The target is UPF0125 protein H0V78_13370 from a Burkholderiales bacterium.

Target sequence: MRRPNEALITVEIVYATVDAQTLIAMQVEARTTAAQAIAQCGILRQHPEIAKADIGIFGRPVRSDTVLRDHDRIEIYRPLINDPKHQRQSRARSSLKR

Starting antibody Fv, numbered sequentially along each chain: VH: QVQLQESGPGLVKPSETLSLTCTVSGGSISEINYIWGWIRQPPGKGLEWIGSIYSQGIANYNPSLKSRVTISVDTSKNQFSLKMNSMTAADTAVYYCARTRQIIRVGGSFRGYSPFDYWGQGTLVTVSS VL: QSALTQPPSVSGAPGQRVAISCTGSSAKVDDGIIIHWYQQLPRTAPKLLIYGGTNRASGVPDRFSGSQSGTSASLVITGLQPEDEADYFCQSYRRRKSLSVFGTGTKVTVL

Predicted structure:
Amino acid sequence: MRRPNEALITVEIVYATVDAQTLIAMQVEARTTAAQAIAQCGILRQHPEIAKADIGIFGRPVRSDTVLRDHDRIEIYRPLINDPKHQRQSRARSSLKR
Amino acid sequence: QVQLQESGPGLVKPSETLSLTCTVSGGSISEINYIWGWIRQPPGKGLEWIGSIYSQGIANYNPSLKSRVTISVDTSKNQFSLKMNSMTAADTAVYYCARTRQIIRVGGSFRGYSPFDYWGQGTLVTVSS
Amino acid sequence: QSALTQPPSVSGAPGQRVAISCTGSSAKVDDGIIIHWYQQLPRTAPKLLIYGGTNRASGVPDRFSGSQSGTSASLVITGLQPEDEADYFCQSYRRRKSLSVFGTGTKVTVL
Repeated sequence: MRRPNEALITVEIVYATVDAQTLIAMQVEARTTAAQAIAQCGILRQHPEIAKADIGIFGRPVRSDTVLRDHDRIEIYRPLINDPKHQRQSRARSSLKR
Repeated sequence: QVQLQESGPGLVKPSETLSLTCTVSGGSISEINYIWGWIRQPPGKGLEWIGSIYSQGIANYNPSLKSRVTISVDTSKNQFSLKMNSMTAADTAVYYCARTRQIIRVGGSFRGYSPFDYWGQGTLVTVSS
Repeated sequence: QSALTQPPSVSGAPGQRVAISCTGSSAKVDDGIIIHWYQQLPRTAPKLLIYGGTNRASGVPDRFSGSQSGTSASLVITGLQPEDEADYFCQSYRRRKSLSVFGTGTKVTVL
């Protein structure tokens, strides 16, 4: 039996490298931010390069302190590496498919 | 190559609980990038998604069925399972297990969820007294 | 109930072109809907045919093609062959909810 005010929501976190995609589903407490969910899921241990990465929710860029809603998908974009046009280039190279 | 196979009873009495298991071979259910689903099809009718589960045990359910459905995963047996309570004649259907893959990307942007790329052969479940 | 609407049946003679529409019922859905297509031969499981609106799955012949605009998608079969006689289903997910939705299904009959 859950305590009062312990509402859980379900969220997903996705990050893709050139070779692979990591998709993590988890339950977090209501009012959890995107940054908090990313920290809780453990993805930073496997991919420390994304610590400063841009993030989105369903294609819309968001701040890391954005409060999540149930069924949000946090999308972590590969970091820019000293290339001001990296975002355009990344979009043009298309996604990984299986 | 990944293969999925449903197993369980073909006949269930009204008001009782259906229990089905899907055995995965040629791949690991523990692989983080995949989601495992149950879909059903009444004879002569269309496909209805029942629910899906991640290897971590997080499940999503069709809202119309959520109150009586539980999906679980057993990574040690490389299996996932469906329980559906309070069966009625309307629940007579072929039940399929299936796998869905990664999120689809377009131009580096995440767009939507992948299709079900591997399906079991299906098992007919009849609800009859 | 969020159904994707398909015609119940379409038919064509061998060699002809048939098209199957798949239409979402919600006007609230933005331009992010992705439609997948499955072929279900008689008494078999569905098989992935087209994914991401336009991409053929491995082993699918060129005569199958998909297109998508807004909340509508189309599966086209050119050069219709007897073995194409099957049920065809579109499928998508409700945005912001990872909830799968299948279309109502279309029976293709080869005359």

All structures and mutational effects described here come from computation, and none has been measured in an experiment.

## Candidate 1: heavy 111, light 96 and 98

With heavy R111E, light R96L and light S98Y, the antibody is predicted to bind much more weakly than the starting design. In CDR-L3, light Arg96 originally lies against target Phe58 and forms a salt bridge with target Asp72, although the like-charged target Arg69 is close by. Heavy Arg111 and light Ser98 only graze target Arg73 and His71, respectively. Leucine cannot form a salt bridge, which may contribute, but the candidate has no reliable pose to inspect.

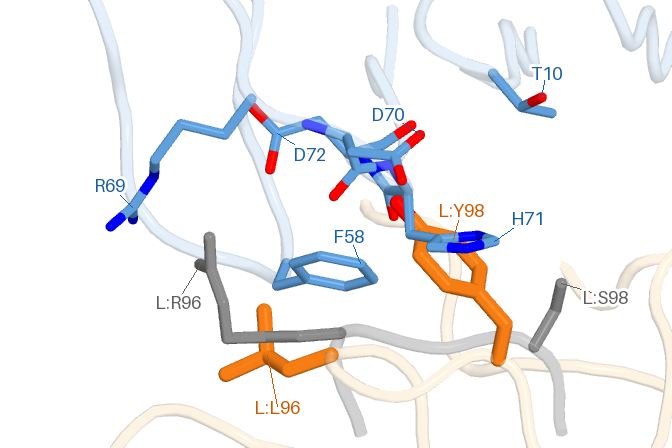
Light S98Y and R96L are overlaid on the earlier pose near target Phe58, Arg69, His71 and Asp72, with old side chains gray, new ones orange and target residues blue. Each close-up shows one of several predicted models, with close polar atoms joined by dashes; the text goes by what most predictions agree on, which may be fewer bonds.

## Candidate 2: heavy 35, light 55 and 96

Heavy I35V, light N55Y and light R96D give a poorer predicted binder, so the starting design stays. Valine shortens heavy Ile35, which rests on target Leu23, while light Asn55 has no steady contact to lose. Aspartate at light 96 would put a negative charge near target Asp72, the former salt-bridge partner. Repulsion is plausible, though the modelled pose is too uncertain to confirm it.

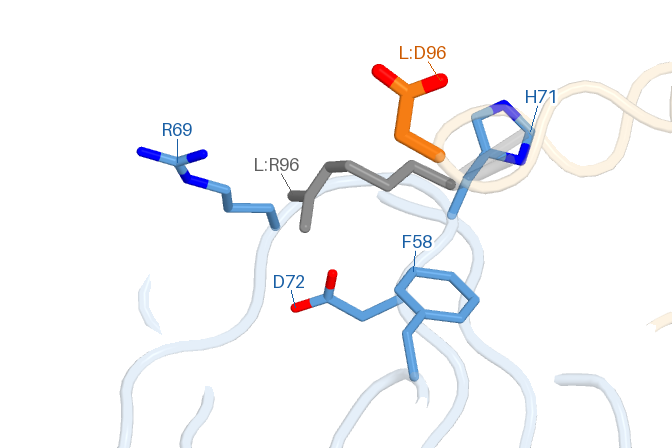
Light R96D is shown with target Phe58, Arg69, His71 and Asp72.

## Candidate 3: heavy 60 and 112, light 94

Combining heavy N60Y, heavy G112Y and light R94E yields an antibody predicted to bind more tightly. In CDR-H2, heavy Asn60 only brushes target Thr10 and His71, whereas tyrosine packs against both and hydrogen-bonds to target Glu12. In CDR-H3, heavy Gly112 hardly reaches target Arg73, but tyrosine covers target Val14 and Arg73 and hydrogen-bonds to target Glu75. Light 94 has no steady contact in either form.

Tyrosine probably suits these strands because its ring can cover nonpolar atoms while its hydroxyl meets a carboxylate. The pose also shifts: heavy Asn33 and the heavy Ile104 backbone gain hydrogen bonds to target Gln21, while heavy Ile35 leaves target Leu23 and heavy Tyr54 stops packing on target Glu12. The credit belongs to the set, and all three mutations carry forward.

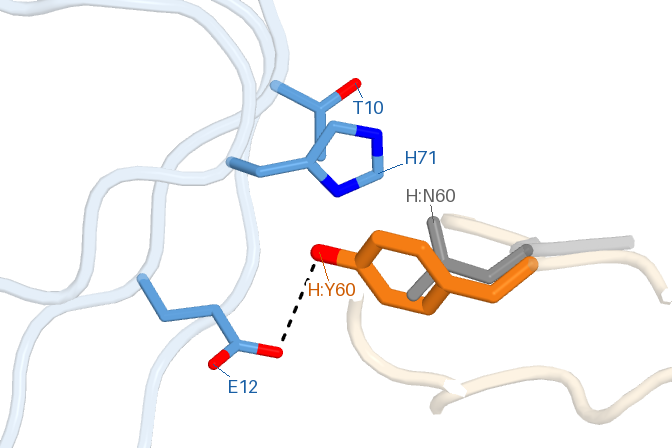
Heavy N60Y is shown with target Thr10, Glu12 and His71.

## Candidate 4: heavy 32 and 112, light 96

Heavy I32L, heavy Y112D and light R96I make a far poorer predicted binder than candidate 3, with no dependable pose. Aspartate removes the ring of heavy Tyr112 from target Val14 and Arg73 and could repel target Glu75. Heavy Ile32 only skims target Thr22. Light Arg96 now just packs against target Phe58, so a lost salt bridge cannot explain this result.

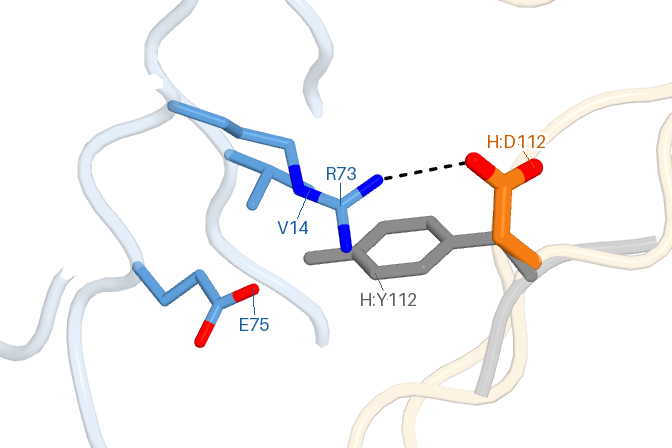
Heavy Y112D is shown with target Val14, Arg73 and Glu75.

## Candidate 5: heavy 58, 110 and 112

The candidate carrying heavy I58M, F110Y and Y112W is predicted to bind much more weakly than the best design so far. Heavy Ile58 lies across target Ala25, Met26 and Gln27, and heavy Phe110 sits on target Val14, Glu75 and Tyr77. The substitutions look conservative, but methionine changes the shape, tyrosine adds a hydroxyl, and tryptophan trades the hydroxyl of heavy Tyr112 for a larger ring system. These sites may need a close fit, although no trustworthy pose emerges to show it.

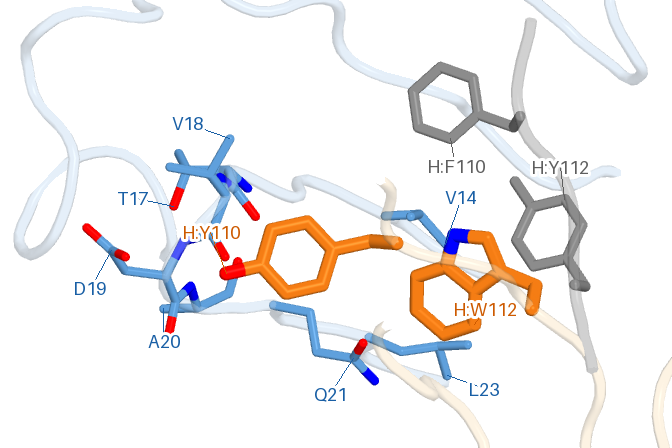
Heavy Y112W and F110Y are overlaid on the earlier pose, with target residues including Val14, Gln21 and Leu23.

## Candidate 6: heavy 58 and 112, light 95

Heavy I58S, heavy Y112Q and light R95M together produce a much poorer predicted binder whose placement is uncertain. Serine offers little to cover the target strand from Ala25 to Gln27. Glutamine can still hydrogen-bond but lacks the flat ring of heavy Tyr112, and methionine replaces light Arg95, which leans on target Phe58. Lost packing at several sites is a reasonable explanation.

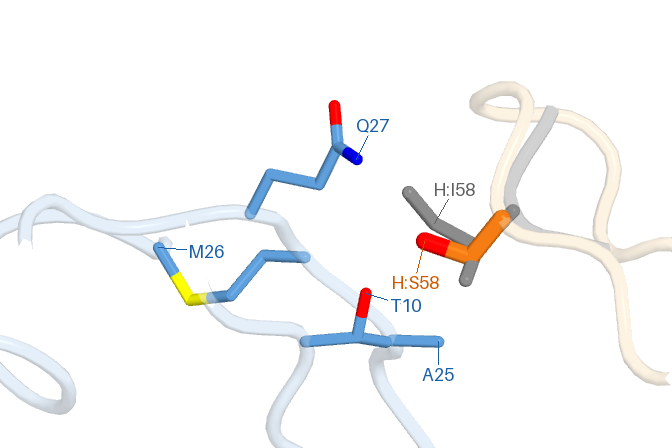
Heavy I58S is shown with target Thr10, Ala25, Met26 and Gln27.

## Candidate 7: heavy 32, 33 and 103

After heavy I32Y, N33Y and I103L, the antibody is predicted to bind far more weakly, and its pose is unresolved. In CDR-H1, heavy Asn33 packs against target Gln21 and hydrogen-bonds to it, including its backbone. Heavy Ile32 and Ile103 touch the target only lightly. A bulky tyrosine probably cannot reproduce the short-range bonding of asparagine, though the other mutations may also matter.

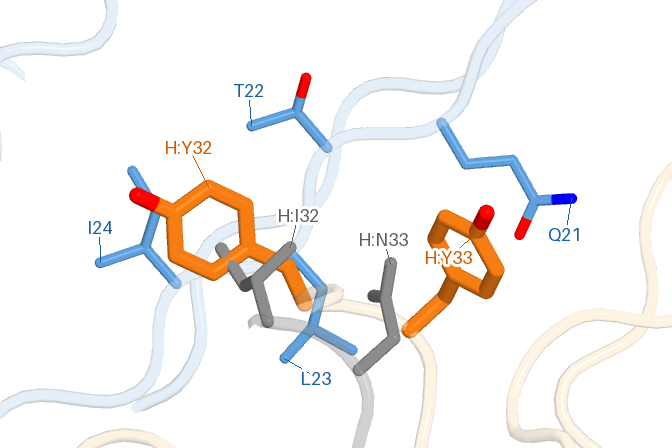
Heavy N33Y and I32Y are shown with target Gln21, Thr22, Leu23 and Ile24.

## Candidate 8: heavy 105 and 112, light 94

Heavy R105L, heavy Y112G and light E94D result in a far poorer predicted binder, without a credible pose. Neither heavy Arg105 nor light Glu94 holds a steady contact beforehand, which points toward heavy 112. Returning to glycine removes the side chain that meets target Val14, Arg73 and Glu75. The starting design does dock with glycine there, so the shifted pose may depend more on the tyrosine.

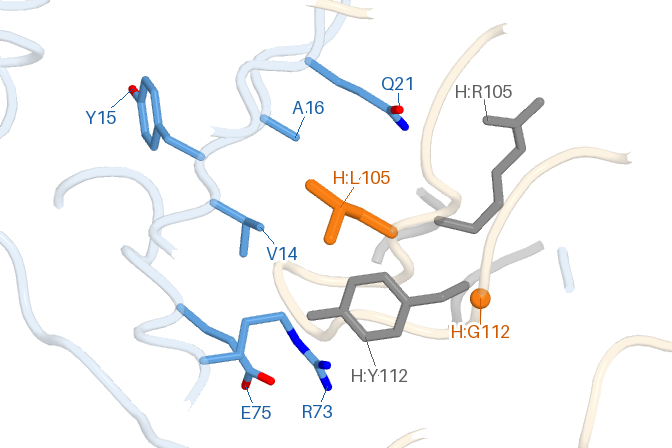
Heavy Y112G and R105L are shown with target residues including Val14, Ala16, Arg73 and Glu75.

## Candidate 9: heavy 110, light 97

Pairing heavy F110N with light K97S gives a design predicted to bind much more weakly. Light Lys97 merely grazes target His71, so the likelier cause is the loss of heavy Phe110 from target Val14, Glu75 and Tyr77. Both asparagine and the earlier tyrosine add polarity here, suggesting a preference for a nonpolar ring, but neither candidate has a reliable pose. Candidate 3 remains the best design so far.

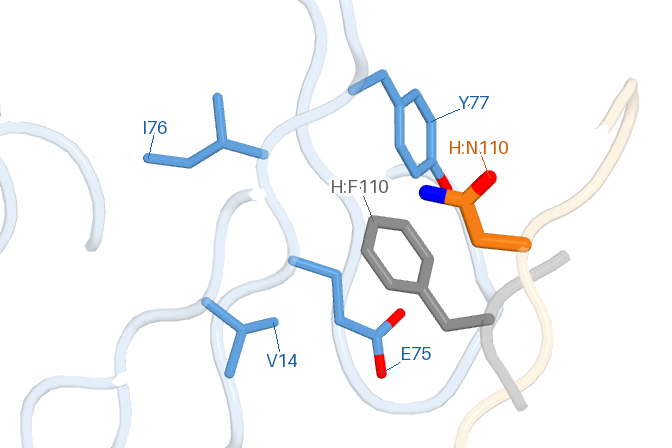
Heavy F110N is shown with target Val14, Glu75, Ile76 and Tyr77.

## Candidate 10: heavy 56 and 59

Heavy Q56N and A59T, both in CDR-H2, make a better predicted binder. Heavy Gln56 only brushes target Leu23, Ile24 and Ala25, while asparagine hydrogen-bonds to the backbone of target Ala25. The shorter side chain seems to place its amide at the right distance from this strand. Heavy 59 has no steady contact before or after, though an indirect effect is possible. Both mutations are kept.

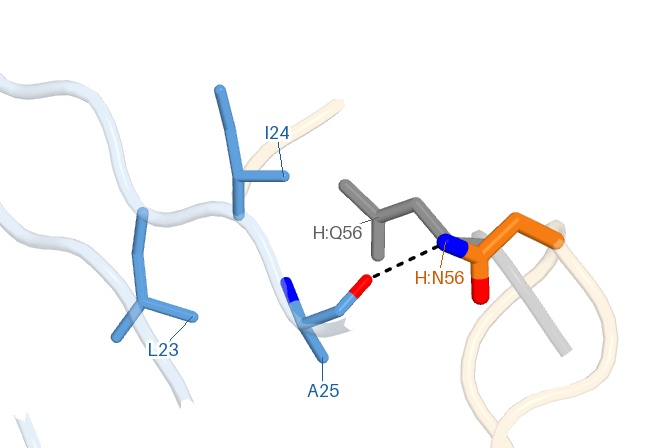
Heavy Q56N is shown with target Leu23, Ile24 and Ala25.

## Candidate 11: heavy 32 and 102, light 33

With heavy I32N, heavy Q102R and light I33L added, the antibody is predicted to bind more tightly than candidate 10. Heavy Gln102 uses its backbone to hydrogen-bond to target Gln21. Arginine keeps that bond, packs against target Leu23 and forms a salt bridge with target Glu12, a good match for a long side chain with a charged tip. The new heavy Asn32 just reaches target Leu23, and light 33 still lacks steady contact.

Nearby, heavy Tyr112 replaces heavy Tyr60 in hydrogen-bonding to target Glu12, heavy Ile58 gains target Thr10, and light Arg95 bonds to the target Phe58 backbone. Heavy Asn33 and Tyr54 lose packing on target Gln21 and Leu23, respectively. The arginine is the likeliest contributor, though it is not tested alone, and all three mutations carry forward.

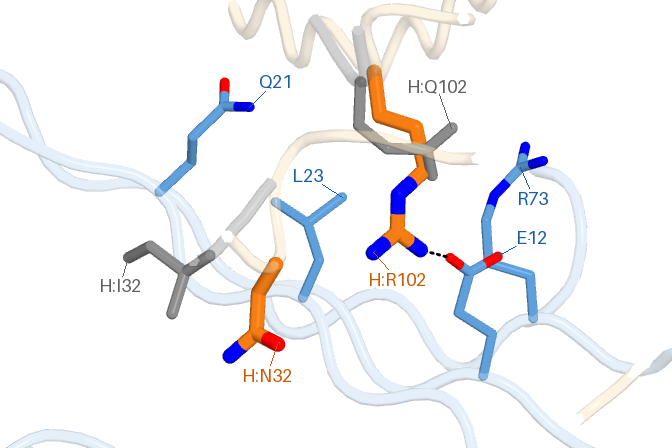
Heavy Q102R and I32N are shown with target Glu12, Gln21, Leu23 and Arg73.

## Candidate 12: heavy 114 and 116

Heavy S114D and F116L give a much poorer predicted binder than candidate 11. Neither position steadily touches the target before or after, yet the pose moves. Heavy Ile104 leaves target Leu23, heavy Tyr112 and light Arg95 lose their hydrogen bonds to target Glu12 and Phe58, and heavy Arg102 approaches the like-charged target Arg73. New packing by heavy Asn33 and Val106 apparently fails to compensate. The mutated residues may help support the shape of CDR-H3.

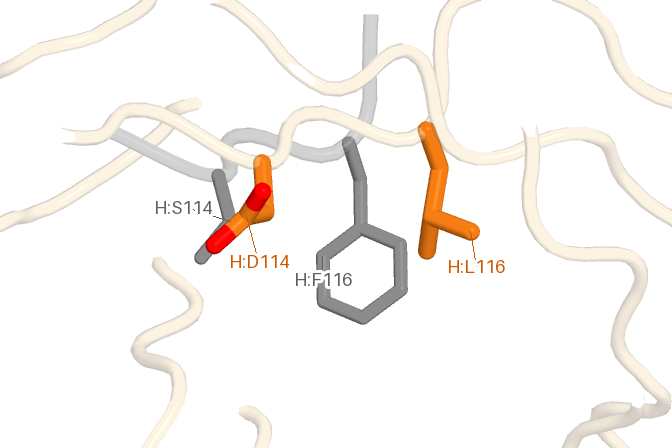
Heavy S114D and F116L are shown, with no target residue close enough to draw.

## Candidate 13: heavy 56, light 98

The combination of heavy N56D and light S98L is predicted to bind far more weakly and cannot be placed with certainty. Heavy Asn56 hydrogen-bonds to the target Ala25 backbone, and light Ser98 now does so to target His71. Aspartate keeps the size of asparagine but loses its donor group, while a leucine side chain cannot hydrogen-bond at all. Either loss could matter.

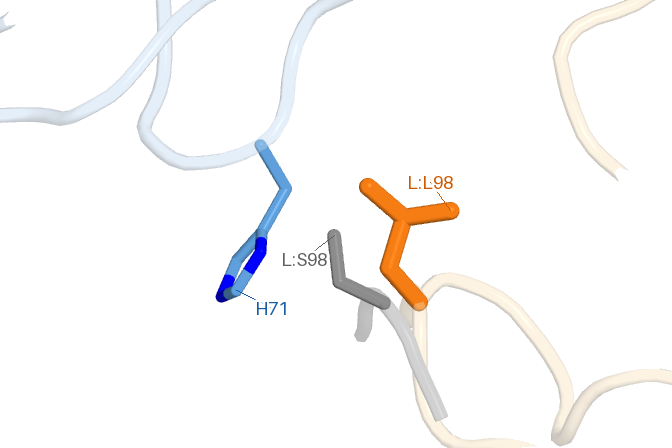
Light S98L is overlaid on the earlier pose beside target His71.

## Candidate 14: heavy 60 and 102, light 95

Heavy Y60N, heavy R102S and light R95Y yield a poorer predicted binder. Heavy Asn60 only grazes target His71, where tyrosine packs. Heavy Ser102 loses the salt bridge to target Glu12 and hardly touches target Gln21 or Leu23. Light Tyr95 still lies on target Phe58 and removes a positive charge near target Arg73, but gives up the backbone hydrogen bond. Heavy Ile35 and Tyr54 regain packing, which seems insufficient to offset these losses and others at heavy Asn33, Ile58 and Ile104.

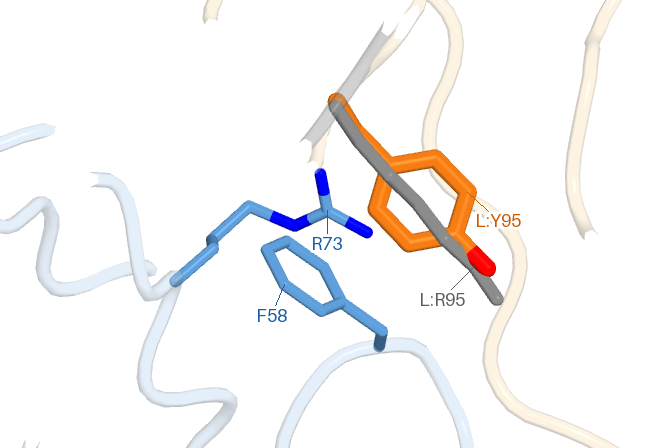
Light R95Y is shown with target Phe58 and Arg73, with the earlier binder overlaid on the new pose.

## Candidate 15: heavy 103, light 95 and 98

Introducing heavy I103S, light R95L and light S98M gives a design predicted to bind much more weakly, with no clear pose. Heavy Ile103 only skims target Gln21. The nonpolar light-chain replacements may cost the hydrogen bonds of light Arg95 to the target Phe58 backbone and light Ser98 to target His71, although their separate effects are unknown.

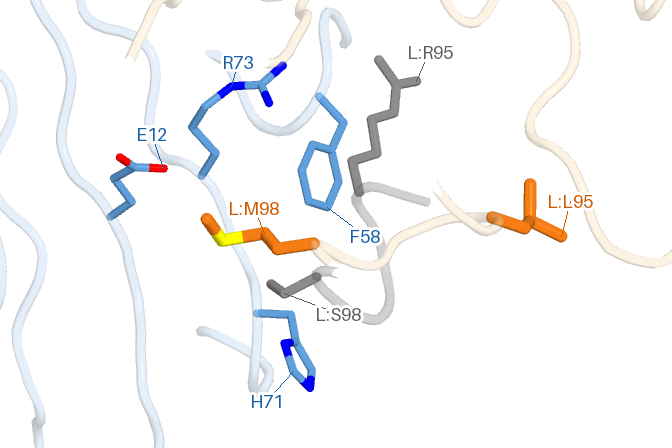
Light R95L and S98M are overlaid on the earlier pose near target Glu12, Phe58, His71 and Arg73.

## The resulting design

Candidate 11 is the best overall, with a confidently modelled interface, and is predicted to bind much more tightly than the start. It carries heavy I32N, Q56N, A59T, N60Y, Q102R and G112Y, plus light I33L and R94E.

Final sequence: VH: QVQLQESGPGLVKPSETLSLTCTVSGGSISENNYIWGWIRQPPGKGLEWIGSIYSNGITYYNPSLKSRVTISVDTSKNQFSLKMNSMTAADTAVYYCARTRRIIRVGGSFRYYSPFDYWGQGTLVTVSS VL: QSALTQPPSVSGAPGQRVAISCTGSSAKVDDGLIIHWYQQLPRTAPKLLIYGGTNRASGVPDRFSGSQSGTSASLVITGLQPEDEADYFCQSYERRKSLSVFGTGTKVTVL

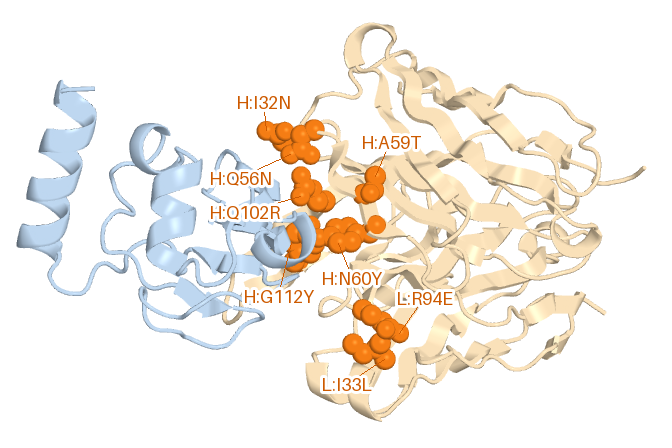
The whole final complex is shown with the target pale blue, the binder pale orange and side chains that differ from the start as orange spheres.

## What this target wants

The predictions favor covering the target's strands with aromatic and branched side chains: heavy Ile104 over target Val14, Ala16 and Leu23, heavy Phe110 over target Val14 and Tyr77, heavy Tyr112 over target Val14 and Arg73, and heavy Tyr54 and Ile58 around target Ala25. They favor meeting target Glu12 with a long cation at heavy 102 and the hydroxyl of heavy Tyr112, and placing short amides at heavy 33 and 56 to bond with target Gln21 and the Ala25 backbone. On the target's loops, they favor light Arg95 and Arg96 against Phe58, and heavy Tyr60 and a small hydroxyl at light 98 against His71.

They disfavor replacing heavy Ile58, Phe110 or Tyr112, even with similar residues, exchanging the CDR-L3 contact residues for nonpolar ones, putting aspartate at heavy 56 or light 96, and disturbing heavy Ser114 and Phe116. Because every candidate combines mutations, these preferences for individual positions remain inferences.